# Reading mutations in a nanobody against a B box protein

The starting nanobody has no reliably modelled position on its target, a B box-type domain-containing protein from Sulfolobaceae. All structures and outcomes here are computed predictions, not measurements.

Target: MKRRINGLKNLCEICESKEAKFTCKICKRHVCEGDYNKEKQICKVCEMTLCQICKKNLSLGYCEKCGRLICDECTGYFDGAKRICKECLRIISSTSEA

Starting nanobody: EVQLVESGGGVVQPGGSLRLSCAASGFTISDYLMYWYRQAAGIERELIASITPTGRTRYVDSVKGRFTISRDNSENTMYLQMNSLRAEDTGLYYCAAFRFRGRGPPDHYWGQGTLVTVSS

Computed backbone of the complex, before any changes:
Amino acid sequence: MKRRINGLKNLCEICESKEAKFTCKICKRHVCEGDYNKEKQICKVCEMTLCQICKKNLSLGYCEKCGRLICDECTGYFDGAKRICKECLRIISSTSEA
Amino acid sequence: EVQLVESGGGVVQPGGSLRLSCAASGFTISDYLMYWYRQAAGIERELIASITPTGRTRYVDSVKGRFTISRDNSENTMYLQMNSLRAEDTGLYYCAAFRFRGRGPPDHYWGQGTLVTVSS
Repeated sequence: MKRRINGLKNLCEICESKEAKFTCKICKRHVCEGDYNKEKQICKVCEMTLCQICKKNLSLGYCEKCGRLICDECTGYFDGAKRICKECLRIISSTSEA
Repeated sequence: EVQLVESGGGVVQPGGSLRLSCAASGFTISDYLMYWYRQAAGIERELIASITPTGRTRYVDSVKGRFTISRDNSENTMYLQMNSLRAEDTGLYYCAAFRFRGRGPPDHYWGQGTLVTVSS
């Protein structure tokens, strides 16, 4: 990956091949139309990191049981190192005497 | 220098197979969530498969049973085995790596893509 001097080529900071036309409201990257969600006003990288349960908040990690990206509101357990989402925690509790 | 470099794309007939590689340099993938995306002409880039640092995988329905994502942390490389390829699988395939820091946007890297063409 070559280093770019921002402003000389005005290239999208994600694809590096198309003109940047939008600014992500979360990470402030300048990105092309193809890497930008106009409805949410965020780049595709930030959109990919939205919580996969609520789809509203940025994820702060992933669920160790199901692999989904989850925000604090959808986290049922967090010990500083690993997270388990509320759905998986409920399933773990319910299967103890299956 | 930090890079993700995809390889293994090419032209293949329907029903054929390809194995894509995503090699990382300048960082180690062991703590990263790894993704494969694809982009066909005129279509949004779509997530097709992901694998967590602990090896848990997820797939979109259109590739389940045909594609297998895997990682080899000792080779610092992620793979996508694509079997039973269809014309609809044609597109540019990208890998991505994410590591969460607990606050704010994650560390992330993207590859440049490798082209897969499925045609007779």

Residues are numbered sequentially along each chain, not by an antibody scheme. Each candidate mutates the parent, the best nanobody so far, and is compared with it.

## T54K/G102W

Is T54K/G102W predicted to bind more strongly than the parent, or more weakly?

Result: More weakly. The mutations add charge to the binding loop CDR2 and bulk to CDR3, but neither design is placed reliably enough to explain the loss.

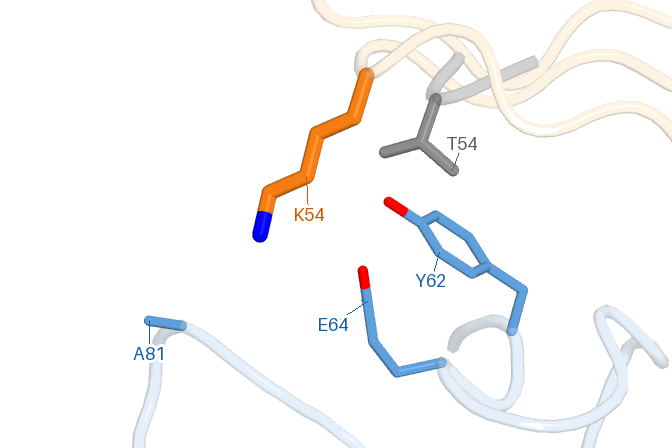
T54K beside target Y62, E64 and A81, with the old side chain gray, the new orange and the target's residues blue. The close-ups each come from a single predicted structure, whose polar contacts are dashed; the discussion ignores those that don't recur across predictions.

## R56D/H108Q

Should we expect R56D/H108Q to keep, gain or lose binding?

Result: Likely to keep it. Reversing a CDR2 charge and putting an amide in CDR3 leaves the pose uncertain. The parent stays.

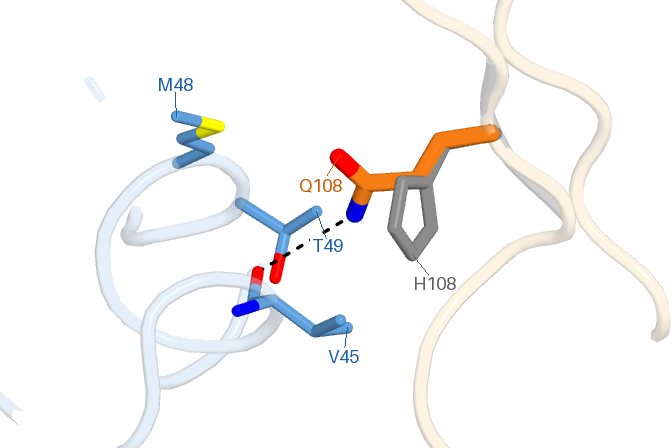
H108Q near target V45, M48 and T49, with the parent overlaid on the new pose.

## L33A/R58K

How would you characterise the impact of L33A/R58K on the modelled bound state?

Result: It is destabilised. CDR1 loses hydrophobic surface while CDR2 keeps its charge; no dependable contacts show which mutation matters.

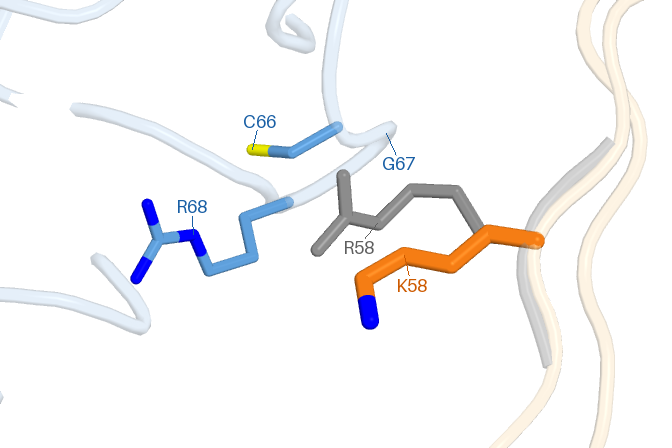
R58K near target C66, G67 and R68, with the parent overlaid on the new pose.

## P53F/H108W

Does P53F/H108W favour or disfavour predicted binding?

Result: Disfavours it. Large aromatics in CDR2 and CDR3 bring no settled pose, so the cause is unclear.

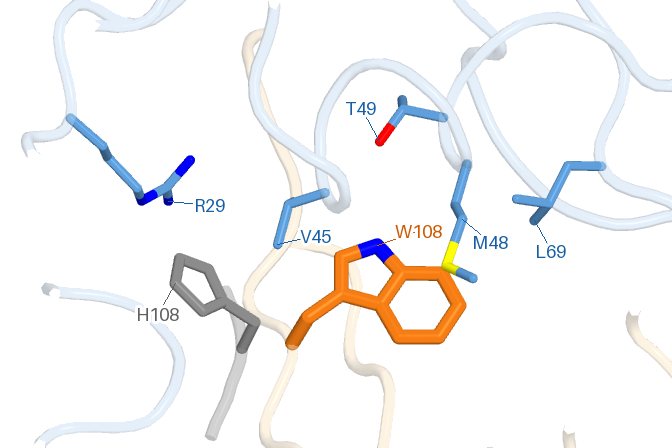
H108W among target R29, V45, M48, T49 and L69.

## R56V/H108A

Which better describes R56V/H108A: a stronger predicted binder than the parent, or a weaker one?

Result: A far stronger one, and it becomes the parent. A defined pose appears, with V56 in CDR2 against target C66 and G67, and A108 in CDR3 grazing target V45. Small nonpolar side chains may let both loops approach closely, though neither mutation can be credited alone.

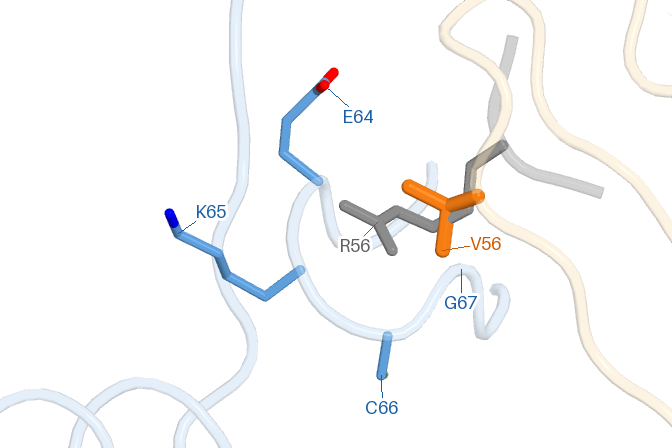
R56V beside target E64, K65, C66 and G67.

## P53W/F100Y

Is P53W/F100Y expected to keep, gain or lose binding?

Result: Likely to lose a great deal. In CDR2, W53 rests on target Y62 as proline does. In CDR3, Y100 retains phenylalanine's contacts with target S59, L60, G61 and L69, adding a hydrogen bond to S59. However, binder V56 leaves target G67 and binder P106 leaves target V45, suggesting that the extra bulk disturbs the fit elsewhere.

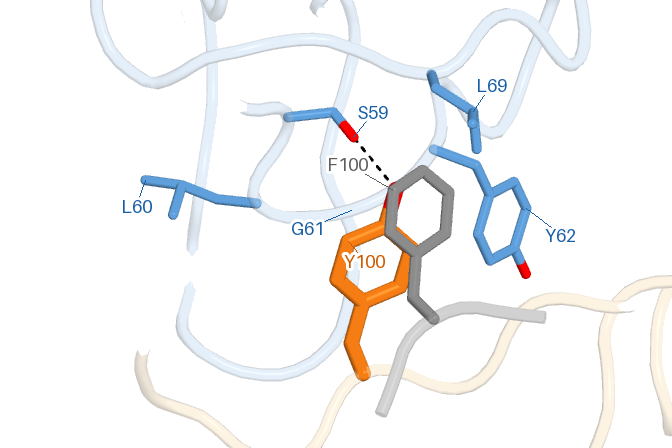
F100Y with target S59, L60, G61, Y62 and L69.

## L33K/R58Y

What does L33K/R58Y do to the modelled bound state?

Result: Destabilises it. K33 trades leucine's packing against target Y62 for hydrogen bonds to target Q52 and the G67 backbone. Y58 removes a positive charge near target R68 and still touches it, but loses target C66 and G67. The lost packing may outweigh the polar gains.

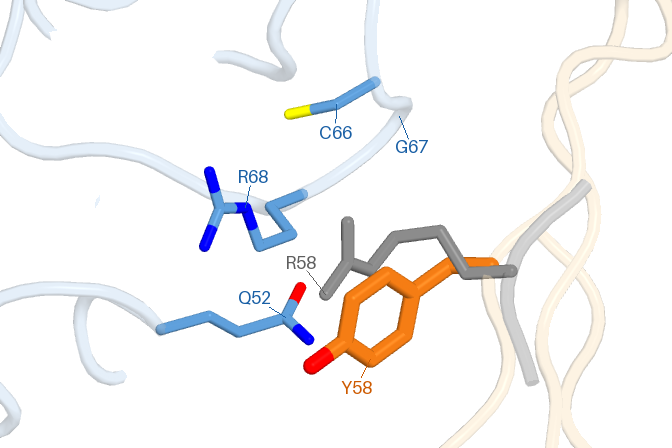
R58Y near target Q52, C66, G67 and R68.

## P53I/V56E

Is P53I/V56E predicted to favour binding or disfavour it?

Result: To disfavour it. I53 loses proline's hold on target Y62. E56 gives up valine's packing and lies near target E64, where the negative charges probably repel. The pose shifts, and new hydrogen bonds from binder Y35 and Y37 apparently cannot compensate.

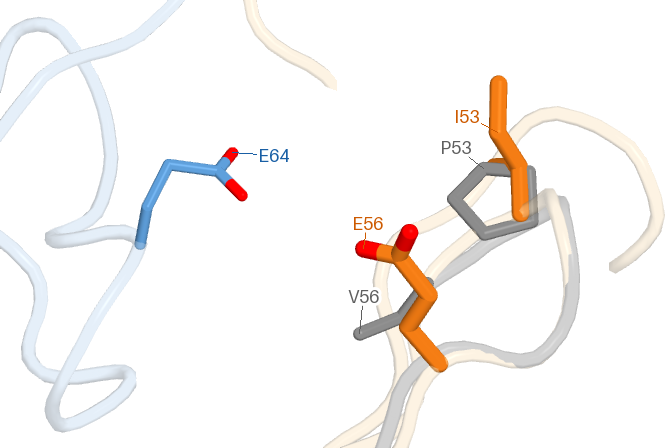
V56E/P53I with target E64, the parent overlaid on the new pose.

## V56M/R58D

Is V56M/R58D a stronger or weaker predicted binder than the parent?

Result: Far weaker. The parent's V56 and R58 both lie against target C66 and G67, whereas this candidate has no trustworthy pose. Aspartate might attract target R68, but perhaps cannot replace arginine's long packing surface.

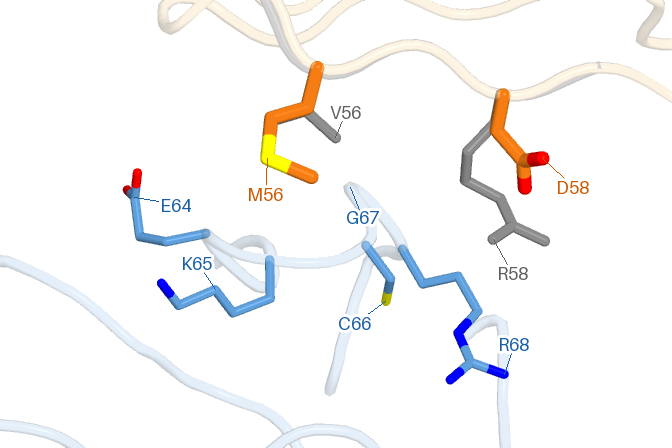
V56M/R58D overlaid on the parent's pose, beside target E64 through R68.

## Y35K/A96Y

Would you expect Y35K/A96Y to keep, gain or lose binding?

Result: Likely to lose heavily. In CDR1, K35 drops tyrosine's faint contact with target M48, while Y96 in CDR3 presses on that methionine, which alanine only brushes. Binder T52 and V56 lose target G67, and binder W110 loses target K44, perhaps because the new ring props the surfaces apart.

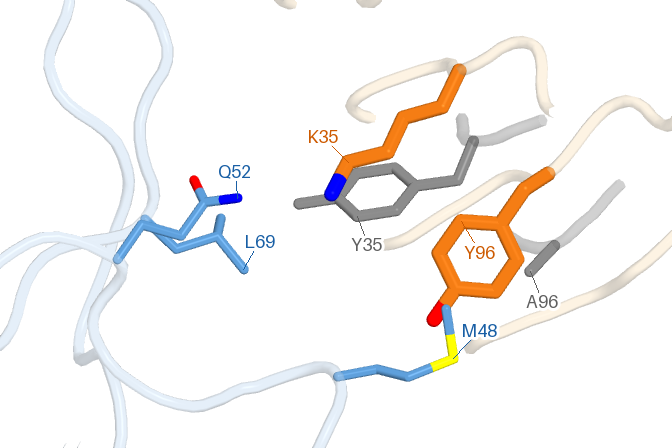
Y35K/A96Y facing target M48, Q52 and L69.

## Y35F/V56W

How does Y35F/V56W affect the computed bound state?

Result: It is greatly destabilised, and the pose becomes uncertain. Position 35, lightly touching target M48, Q52 and L69 in the parent, loses its hydroxyl. Tryptophan may crowd valine's place by target C66 and G67, but either mutation could be responsible.

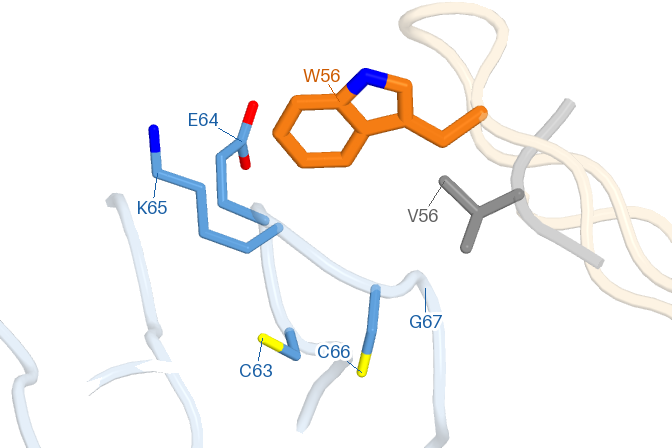
V56W beside target C63 through G67.

## V56W/F100Y

Does V56W/F100Y favour or disfavour modelled binding?

Result: Strongly disfavours it. W56 meets target K65 instead of C66 and G67. Y100 hydrogen-bonds to target S59 but loses L69. Binder T52 and R58 also leave target G67, and binder F98 leaves target L69, suggesting that both loops fit less closely.

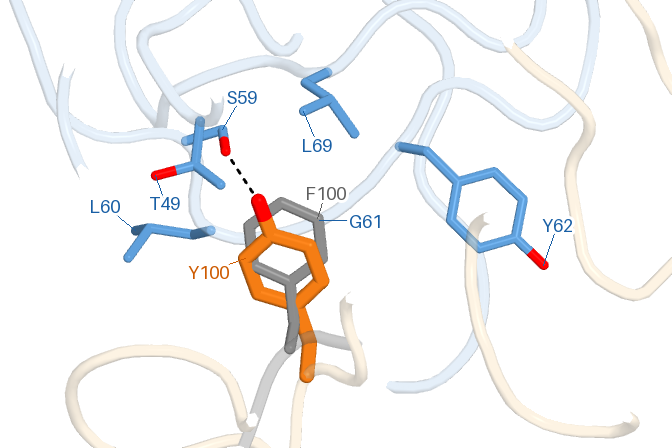
F100Y among target T49, S59 through Y62, and L69.

## Y35N/F100M

Which is predicted for Y35N/F100M: stronger binding than the parent, or weaker?

Result: Much weaker, with no dependable pose. Two aromatic rings disappear. Flexible methionine may poorly replace the flat F100 ring against target S59 through G61 and L69, although Y35N could also contribute.

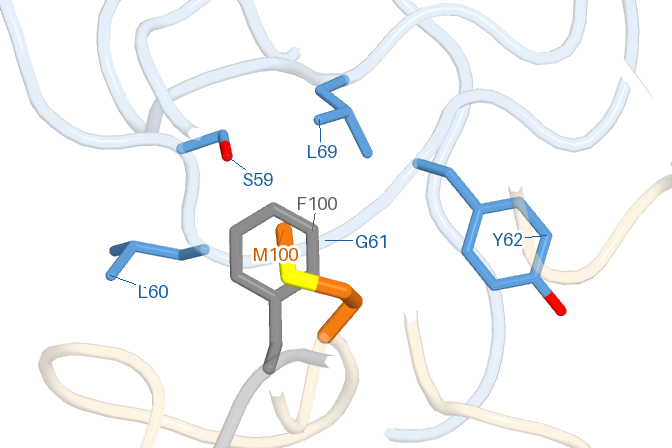
F100M near target S59 through Y62, and L69.

## A96S/F98L

Is A96S/F98L expected to keep, gain or lose binding?

Result: Likely to gain binding, and it becomes the parent. In CDR3, S96 skims target M48 as alanine does, and L98 keeps phenylalanine's partners, target M48, T49 and L69. Binder Y35 now settles against target M48, while binder V56 loses target G67. Leucine may fit this largely nonpolar patch more comfortably, but the similar contacts single out neither mutation.

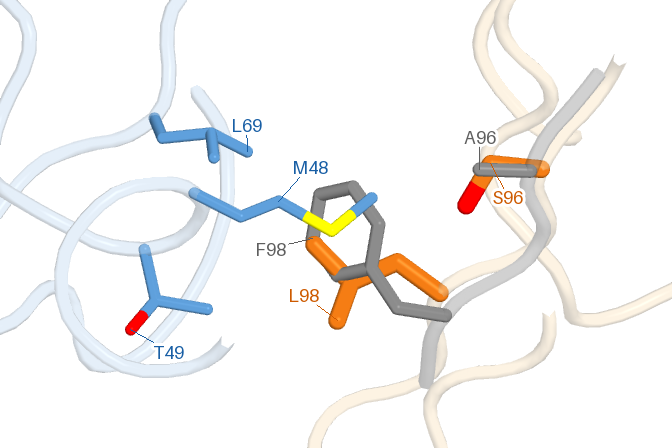
F98L/A96S facing target M48, T49 and L69.

## P53R/L98H

How would you describe the effect of P53R/L98H on the modelled bound state?

Result: It is severely destabilised, leaving no reliable pose. In the parent, P53 lies against target Y62, and L98 against target M48, T49 and L69. Charged or polar replacements probably suit these hydrophobic contacts poorly.

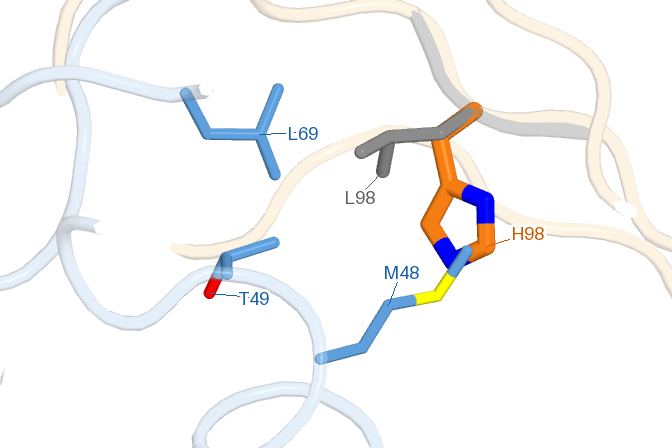
L98H overlaid on the parent's pose, near target M48, T49 and L69.

## V56Y/F100E

Does V56Y/F100E favour predicted binding or disfavour it?

Result: Sharply disfavours it, and the nanobody's placement becomes doubtful. Tyrosine adds bulk where valine meets target C66. Glutamate puts charge where phenylalanine covers target L60, G61 and L69, and burying that charge would probably be costly.

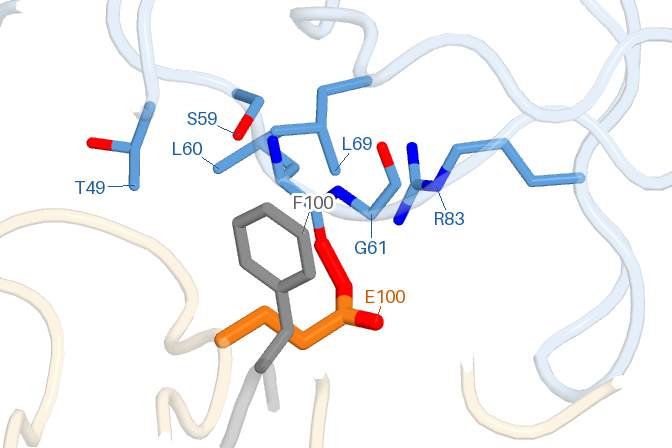
F100E with target T49, S59, L60, G61, L69 and R83.

## L98T/F100T

Is L98T/F100T modelled as a stronger binder than the parent, or a weaker one?

Result: A far weaker one. T98 keeps target T49 but loses M48 and L69, and T100 only grazes the surface phenylalanine covers. Threonine seems too short and polar here, despite new contacts from binder P106, including a backbone hydrogen bond to target R29.

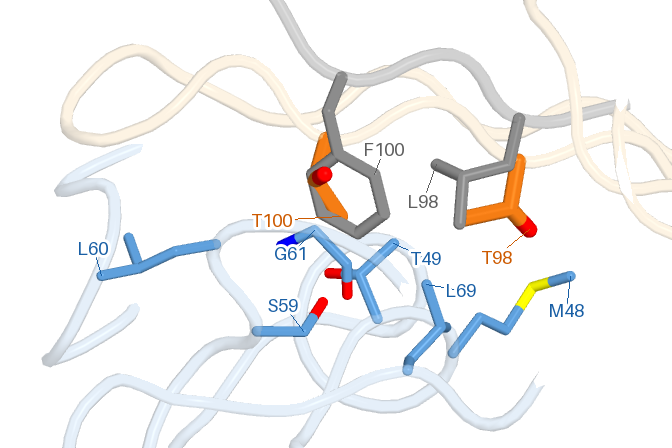
F100T/L98T among target M48, T49, S59, L60, G61 and L69.

## The best design overall

The top-ranked design carries R56V/A96S/F98L/H108A. It is predicted to bind far better than the start, with moderate confidence in its interface.

Sequence: EVQLVESGGGVVQPGGSLRLSCAASGFTISDYLMYWYRQAAGIERELIASITPTGVTRYVDSVKGRFTISRDNSENTMYLQMNSLRAEDTGLYYCSALRFRGRGPPDAYWGQGTLVTVSS

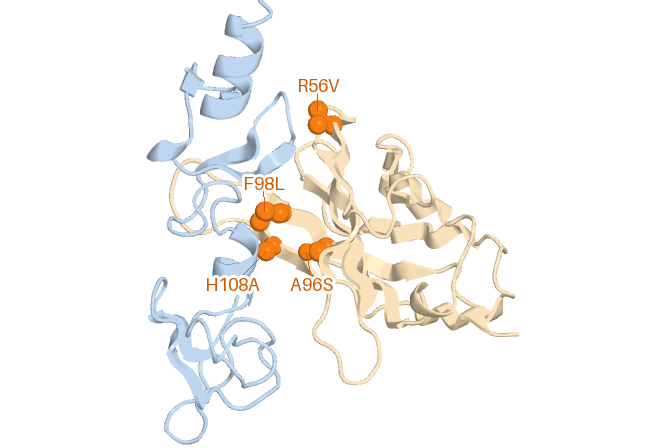
The whole complex, with the target pale blue, the binder pale orange and side chains that differ from the start as orange spheres.

## What this target wants

The predictions favour hydrophobic CDR3 side chains across the target's helix and strands: leucine at 98 against target M48, T49 and L69, and phenylalanine at 100 over target S59 through G61 and L69. Binder Y35, P106 and framework W110 add packing on the helix. Small residues at 96 and 108 accompany the improvements.

Elsewhere, they favour binder L33, T52 and P53 against target Y62, and compact valine at 56 against target C66. Binder T54 hydrogen-bonds to target E64. Binder R58 bonds to the target's C66 backbone and lies along G67 and R68 despite the like charge.

They disfavour bulk or charge at 53 and 56, polar replacements at 98 and 100, and hydrogen bonds gained at the expense of packing. Because every mutation comes paired with another, these preferences for individual positions remain inferences.